# Designing a minibinder against a CdiI immunity protein

The binder covers a largely helical surface of a CdiI immunity protein domain-containing protein, where many acidic side chains lie among arginines and a few nonpolar patches.

The target sequence is: MSLTNQQVTAHEFLKELYDDDYFPDHVLDKGKAILLRLCERIEAERPADLAALYALTEAATEEFNDLEAEFEAAGSEIETVARETISEDFWFVASAYGFADADPEELVAAREW

The 66-residue starting binder is: QALLEAQLAAAQALLAMMLASGEASPVEIGMVKMTILKLKFKIDEATGKVPPSKRRREEEEEEQNQ

Predicted starting complex, target first:
Amino acid sequence: MSLTNQQVTAHEFLKELYDDDYFPDHVLDKGKAILLRLCERIEAERPADLAALYALTEAATEEFNDLEAEFEAAGSEIETVARETISEDFWFVASAYGFADADPEELVAAREW
Amino acid sequence: QALLEAQLAAAQALLAMMLASGEASPVEIGMVKMTILKLKFKIDEATGKVPPSKRRREEEEEEQNQ
């Protein structure tokens, strides 16, 4: 992992979902990887404004759309607790990189969950 | 459901006051916006805009069968 942001490297992504047996760890690992790759893209591309940031979070949100079928195959689902937790971590990432003015709804606007 | 909608209206009113005052920091505004989003998720489930979770439906079926 090549991330330099200390808030990000110290953060327990999707913690509430890992603590809940309803959500399978192997699928959560993929969700965490999506969020970590988002962080890597932010560090590499250094988005200059919210529109550039939202392009990156849109792509990451679409990867979570693809992951929904894997939750379902494991007898789980992206339901309200997962929606809340995933959205909170998107907002955490935006805030950790200096975009505290990002709109939480826009960060996950491309979601199909 | 009525409680959730009252909580949403209160959070939206708080957001409106924070924006009108100009005194709230971006972080404070973002925290309220996050609260609003989470309340919308709960309301969508409660009002049938999304189906109840699979876990919740199974729990309800078990209670009815006892």
């Amino acid at each position: 992992m090549s991330l330099t942001n200390q808030q990000v490297t110290a953060h327990e992504f999707l913690k509430e979902l890992y603590d809940d047996d309803y959500f399978p760890d192997h699928v959560l690992d993929k969700g965490k990887a999506i969020l970590l790759r988002l962080c890597e893209r932010i560090e590499a591309e250094r988005p200059a404004d919210l529109a550039a940031l939202y392009a990156l979070t849109e792509a990451a949100t679409e990867e979570f759309n693809d992951l929904e079928a894997e939750f379902e195959a494991a007898g789980s689902e992206i339901e309200t607790v997962a929606r809340e937790t995933i959205s909170e971590d998107f907002w955490f990432v935006a805030s950790a990189y200096g975009f505290a003015d990002a709109d939480p709804e826009e960060l996950v606007a491309a979601r199909e969950w | 459901q009525a409680l959730l909608e009252a909580q949403l209206a209160a959070a939206q009113a708080l957001l409106a006051m924070m924006l009108a005052s100009g005194e709230a920091s971006p972080v404070e505004i973002g925290m309220v916006k996050m609260t609003i989003l989470k309340l919308k998720f709960k309301i969508d489930e409660a009002t049938g805009k999304v189906p109840p979770s699979k876990r919740r439906r199974e729990e309800e079926e078990e209670e009815q069968n006892q």

All structures and effects here are computed predictions, and none has been confirmed by experiment. Each mutant is built from and compared with the reference, meaning the best design so far.

## Helix 2 and the outlying positions

What does L37→E + F41→W + K54→M + R55→W do to the starting binder? L37 rests on the target's P104 and E105, and F41 on its R83, E84 and R111. K54 makes a backbone hydrogen bond to target E77, while R55 pairs with D20 and lies against Y22.

The modelled interaction gets much weaker, and no reliable pose emerges. An acid beside target E105 and the loss of two positive charges are plausible causes, though they cannot be separated.

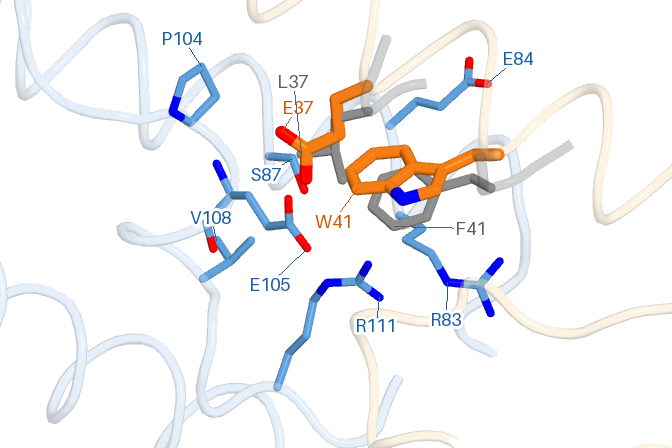
F41→W and L37→E near target R83, E84, P104 and E105, with old side chains gray, new ones orange and target residues blue. The close-ups each come from a single predicted structure, whose polar contacts are dashed; some don't hold up in repeat predictions, and the text doesn't count them.

How does V50→S fare, at a loop position that only grazes the target's R83?

The predicted effect is neutral, and the reference stays. Serine makes equally faint contact, so little seems to depend on this swap.

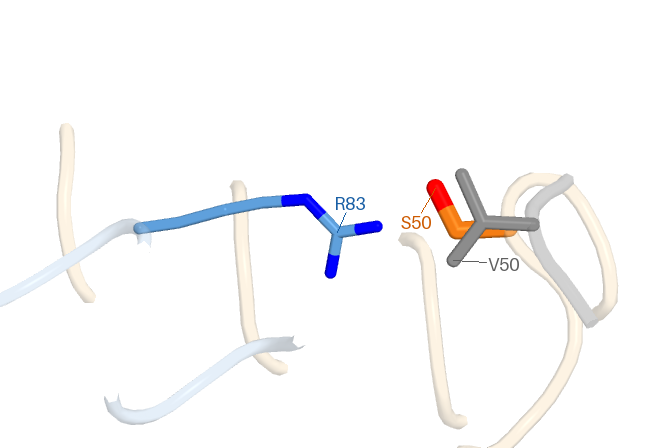
V50→S beside target R83.

What about A11→N, in helix 1, where the alanine has no lasting contact with the target?

In silico, the mutant roughly ties with the reference and is set aside. Asparagine is likewise out of contact.

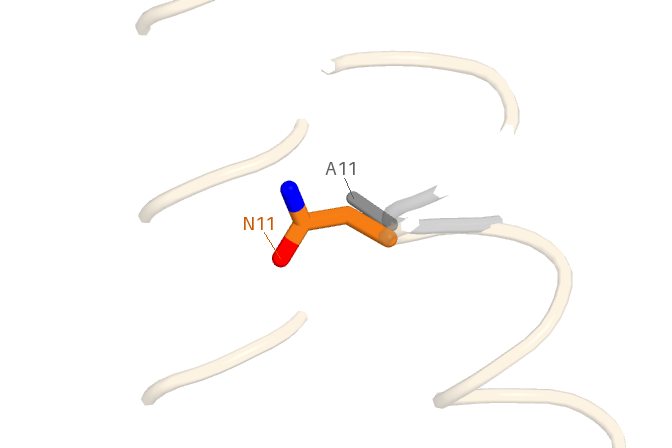
A11→N, with no target residue near enough to draw.

What follows from E5→R + V27→M + M31→R + V50→S? E5, in helix 1, is off the interface. V27 brushes the target's W91 and A100, M31 rests on W91, and V50 grazes R83.

The modelled interaction gets stronger, making this the reference. Binder M27, R31 and M34 all lie against target W91, while R5 stays out of contact and S50 nearly so. Fuller coverage of the tryptophan may help, as may added positive charge, but no single change can take the credit.

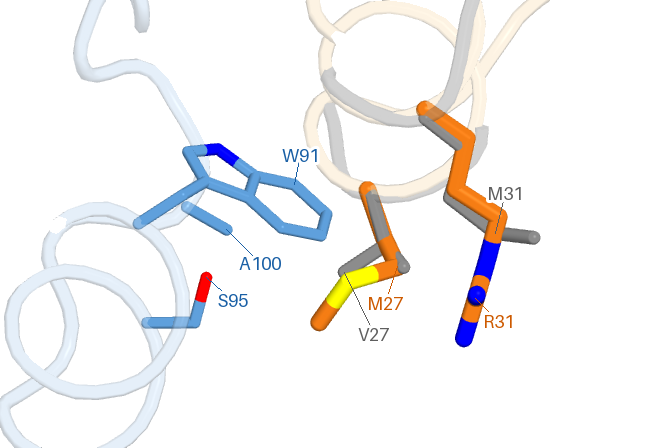
V27→M and M31→R near target W91, S95 and A100.

How does the binder respond to M27→K + L37→R? The methionine covers the target's W91, and the leucine its P104 and E105.

The predicted effect is strongly negative, with no dependable pose. Even on an acidic target, positive charges are probably poor substitutes for nonpolar packing at one or both sites.

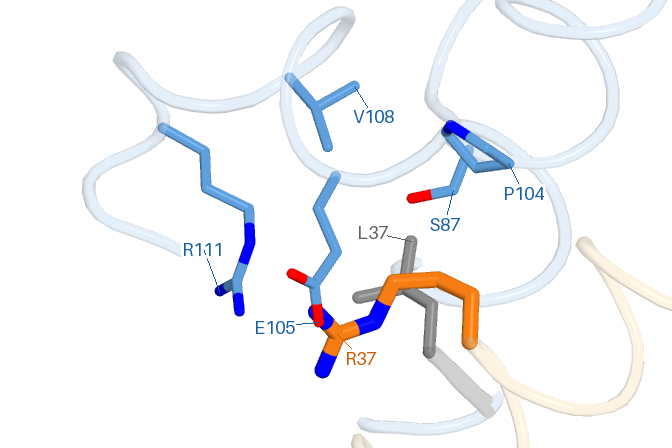
L37→R near target P104, E105 and V108.

And G30→L + K38→I + F41→E + K54→T? G30 skims the target's W91 and P104, and K38 lies along E84 and forms a salt bridge with E88. F41 covers R83, E84 and R111, while K54 holds E77.

This mutant badly underperforms in silico and cannot be placed with confidence. It removes a salt bridge and an aromatic ring while adding bulk at a glycine, any of which could be responsible.

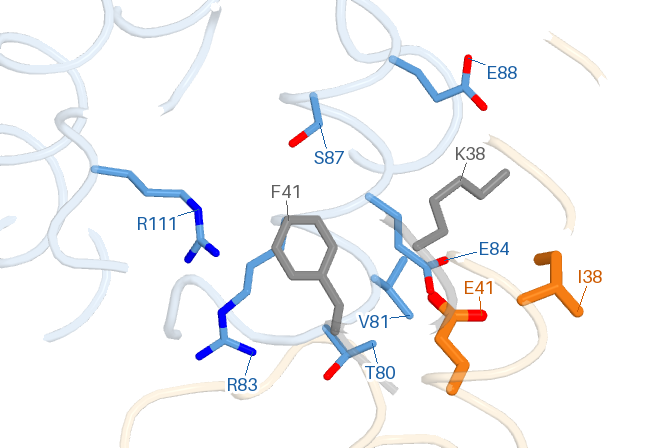
F41→E and K38→I near target R83, E84 and E88, with the mutant laid onto the earlier pose.

## Helix 3 and the ends of the interface

What happens with P52→D + S53→A, early in helix 3? P52 just reaches the target's E77, and S53 sits against E79.

The predicted effect is positive, and both changes enter the reference. A53 leaves the interface, while D52 rests on target E79 and pairs with R83, despite the like charge of E77 nearby. Binder P51 meets W113, R55 trades D20 and Y22 for E72, and K54 loses its hydrogen bond. The gain may come from this resettling of the helix as a whole.

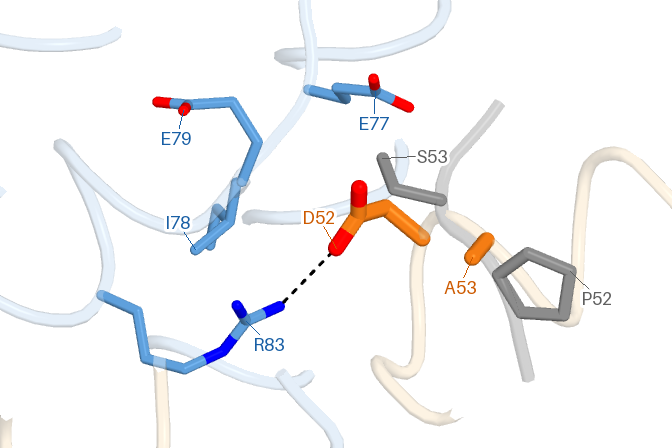
P52→D and S53→A near target E77, E79 and R83, with the old binder laid onto the new pose.

What is the effect of R31→K + S50→K? By now R31 pairs with the target's E88 as well as resting on W91, and S50 still only brushes R83.

The modelled interaction gets weaker. K31 keeps W91 but loses the salt bridge. K50 lies against target R83, and the pairing of binder D52 with that arginine disappears. Lysine may reach E88 less well, or the extra charge at position 50 may unsettle helix 3.

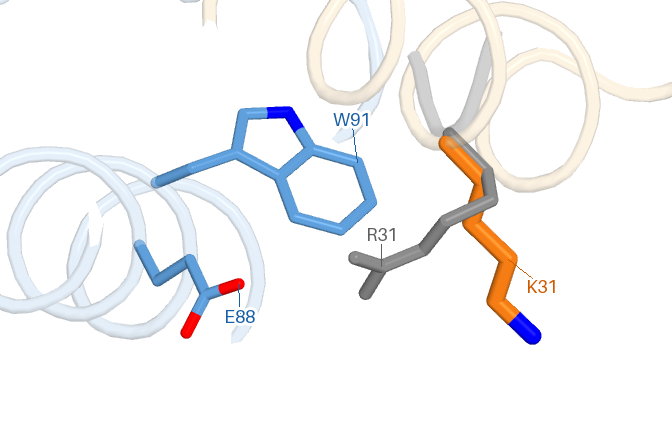
R31→K beside target E88 and W91.

What does E59→R do, farther along helix 3, where the glutamate has no stable partner on the target?

It outperforms the reference in silico and replaces it. R59 forms a salt bridge with target E72, binder P51 settles on R83, and R55 hydrogen-bonds to the backbone of I78. As a lone change, it suggests that this acidic patch favors a positive side chain.

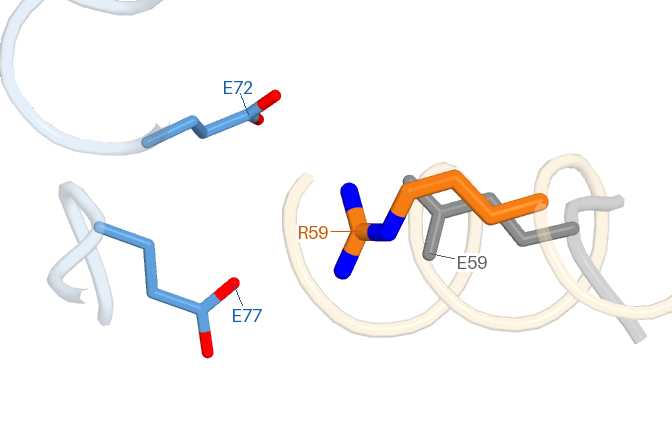
E59→R near target E72 and E77.

## The middle of helix 2 and the helix 3 arginines

How does L37→F + F41→Y + R55→H + R56→K compare? L37 still covers the target's P104 and E105, and F41 its R83, E84 and R111. R55 pairs with E68 and E72 and bonds to the I78 backbone, while R56 pairs with E77.

The predicted effect is sharply negative. F37 spreads onto target S87, V108 and R111, and Y41 adds hydrogen bonds to S87 and R111. However, H55 keeps only a hydrogen bond to E72, K56 loses contact, and R59 lets go of E72. The lost salt bridges may outweigh the extra packing.

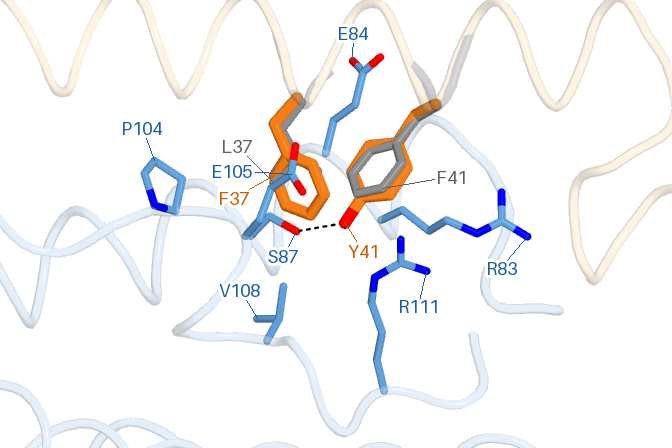
F41→Y and L37→F near target R83, S87, P104 and R111.

What about R55→Y alone, replacing the arginine that engages the target's E68, E72 and I78?

The modelled interaction gets far weaker. Tyrosine merely skims target Y22 and E77, and binder P51 comes away from R83 and W113. R55 therefore appears to anchor helix 3 through charge pairing that a neutral ring cannot supply.

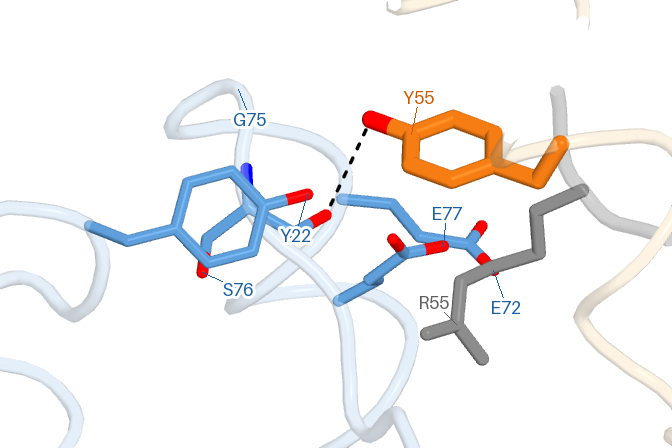
R55→Y near target Y22, E72 and E77, with the old binder laid onto the new pose.

Where does K38→F + F41→L + E45→Q + S50→V lead? K38 contacts the target's E84 and E88, and F41 its R83, E84 and R111. E45 rests on T80, and S50 grazes R83.

In silico, it underperforms by a wide margin. V50 now leans on target R83, but F38 cannot form the E88 salt bridge, L41 misses R111, and Q45 hardly reaches T80. Binder P51 also loses its packing. These losses probably add up.

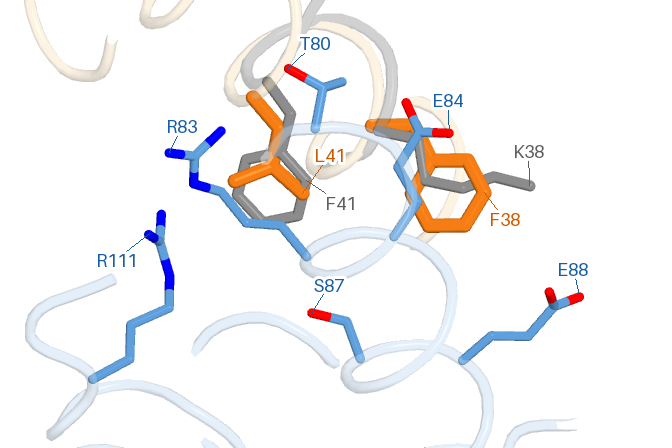
F41→L and K38→F near target R83, E84, E88 and R111.

What results from R59→H, at the arginine paired with the target's E72?

The predicted effect is negative. Histidine, shorter and mostly uncharged, makes no lasting contact, and binder R55 loses its bond to target I78 while picking up E77. Like the earlier glutamate, it suggests that position 59 needs both reach and positive charge.

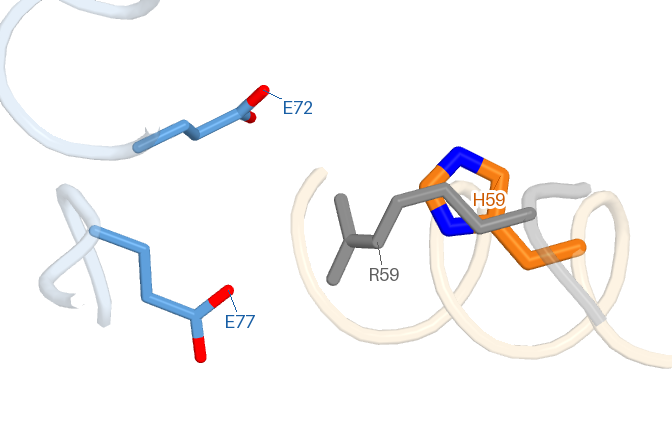
R59→H near target E72 and E77.

How does K40→F + E45→D + R55→I + R59→F turn out? K40 pairs with the target's E105, E45 touches T80, R55 holds E68 and E72, and R59 shares E72.

The modelled interaction weakens greatly. None of the new nonpolar side chains finds a steady contact, and D45 only brushes target T80. Stripping positive partners from the target's glutamates is the likely cost.

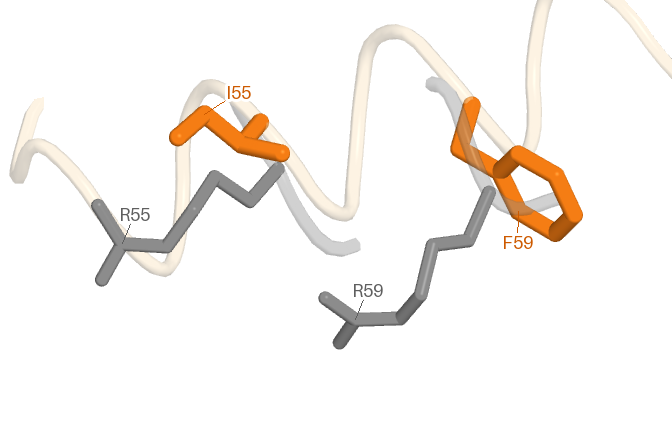
R55→I and R59→F, with the old binder laid onto the new pose and no target residue near enough to draw.

What comes of F41→T + R56→K? The phenylalanine spans the target's R83, E84 and R111, and the arginine pairs with E77.

The mutant underperforms heavily in silico. T41 touches target T80 and R83 but gives up E84 and R111, and K56 scarcely reaches E77. Binder R31 also loses its bridge to E88. The smaller side chain at 41, the lost pairing at 56, or both could explain it.

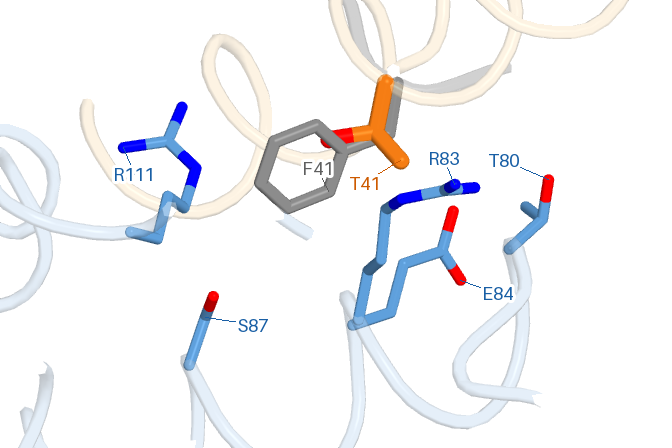
F41→T near target T80, R83, E84 and R111.

And K38→N, where the lysine lies along the target's E84 and pairs with E88?

The modelled interaction gets weaker. Asparagine still touches E84 and hydrogen-bonds to E88, and binder F41 gains contact with S87. A neutral hydrogen bond apparently does not make up for a salt bridge between these acids.

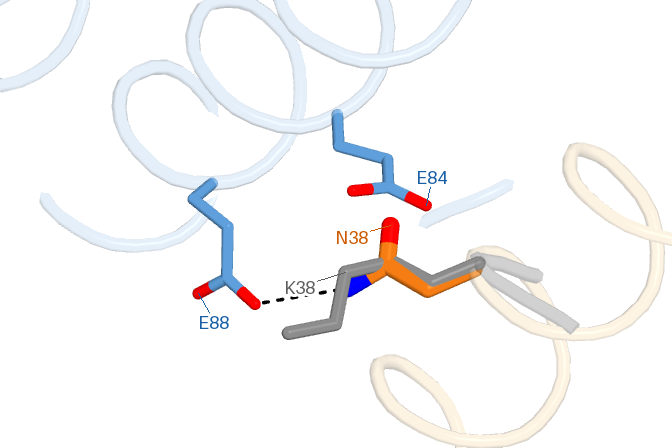
K38→N beside target E84 and E88.

## The whole interface

The best design carries E5→R + V27→M + M31→R + V50→S + P52→D + S53→A + E59→R. It far outperforms the start in silico, and its interface is predicted with confidence.

Its sequence is: QALLRAQLAAAQALLAMMLASGEASPMEIGRVKMTILKLKFKIDEATGKSPDAKRRREREEEEQNQ

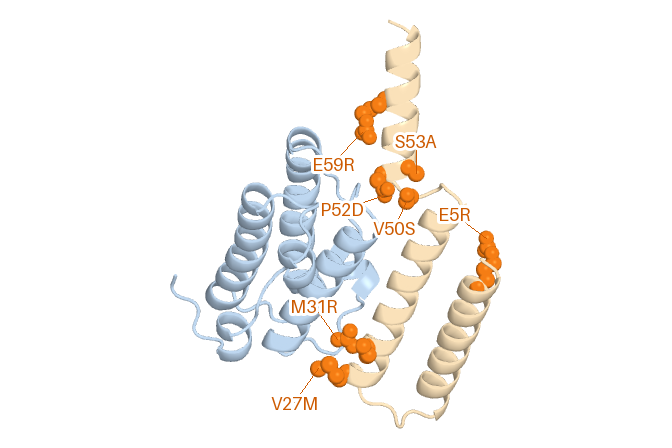
The final complex, with the target pale blue, the binder pale orange and the changed side chains as orange spheres.

The predictions favor long, positive side chains facing the target's glutamates. Single changes give the clearest support to binder R55 against target E68 and E72, R59 against E72, and K38 against E88. Binder R31, K40, K42 and R56 add pairings with target E88, E105, E84 and E77, respectively, while binder D52 complements target R83.

Among these charges, the favored design packs binder M34 against target W91 and P104, L37 against P104 and E105, F41 across R83, E84 and R111, and P51 against R83 and W113. Every mutant that alters L37 or F41 fares much worse, although neither is changed alone.

The predictions argue against neutral replacements at binder positions 38, 55 and 59. More tentatively, they disfavor a charge at 37, a smaller side chain at 41, and lysine in place of arginine at 31 or 56.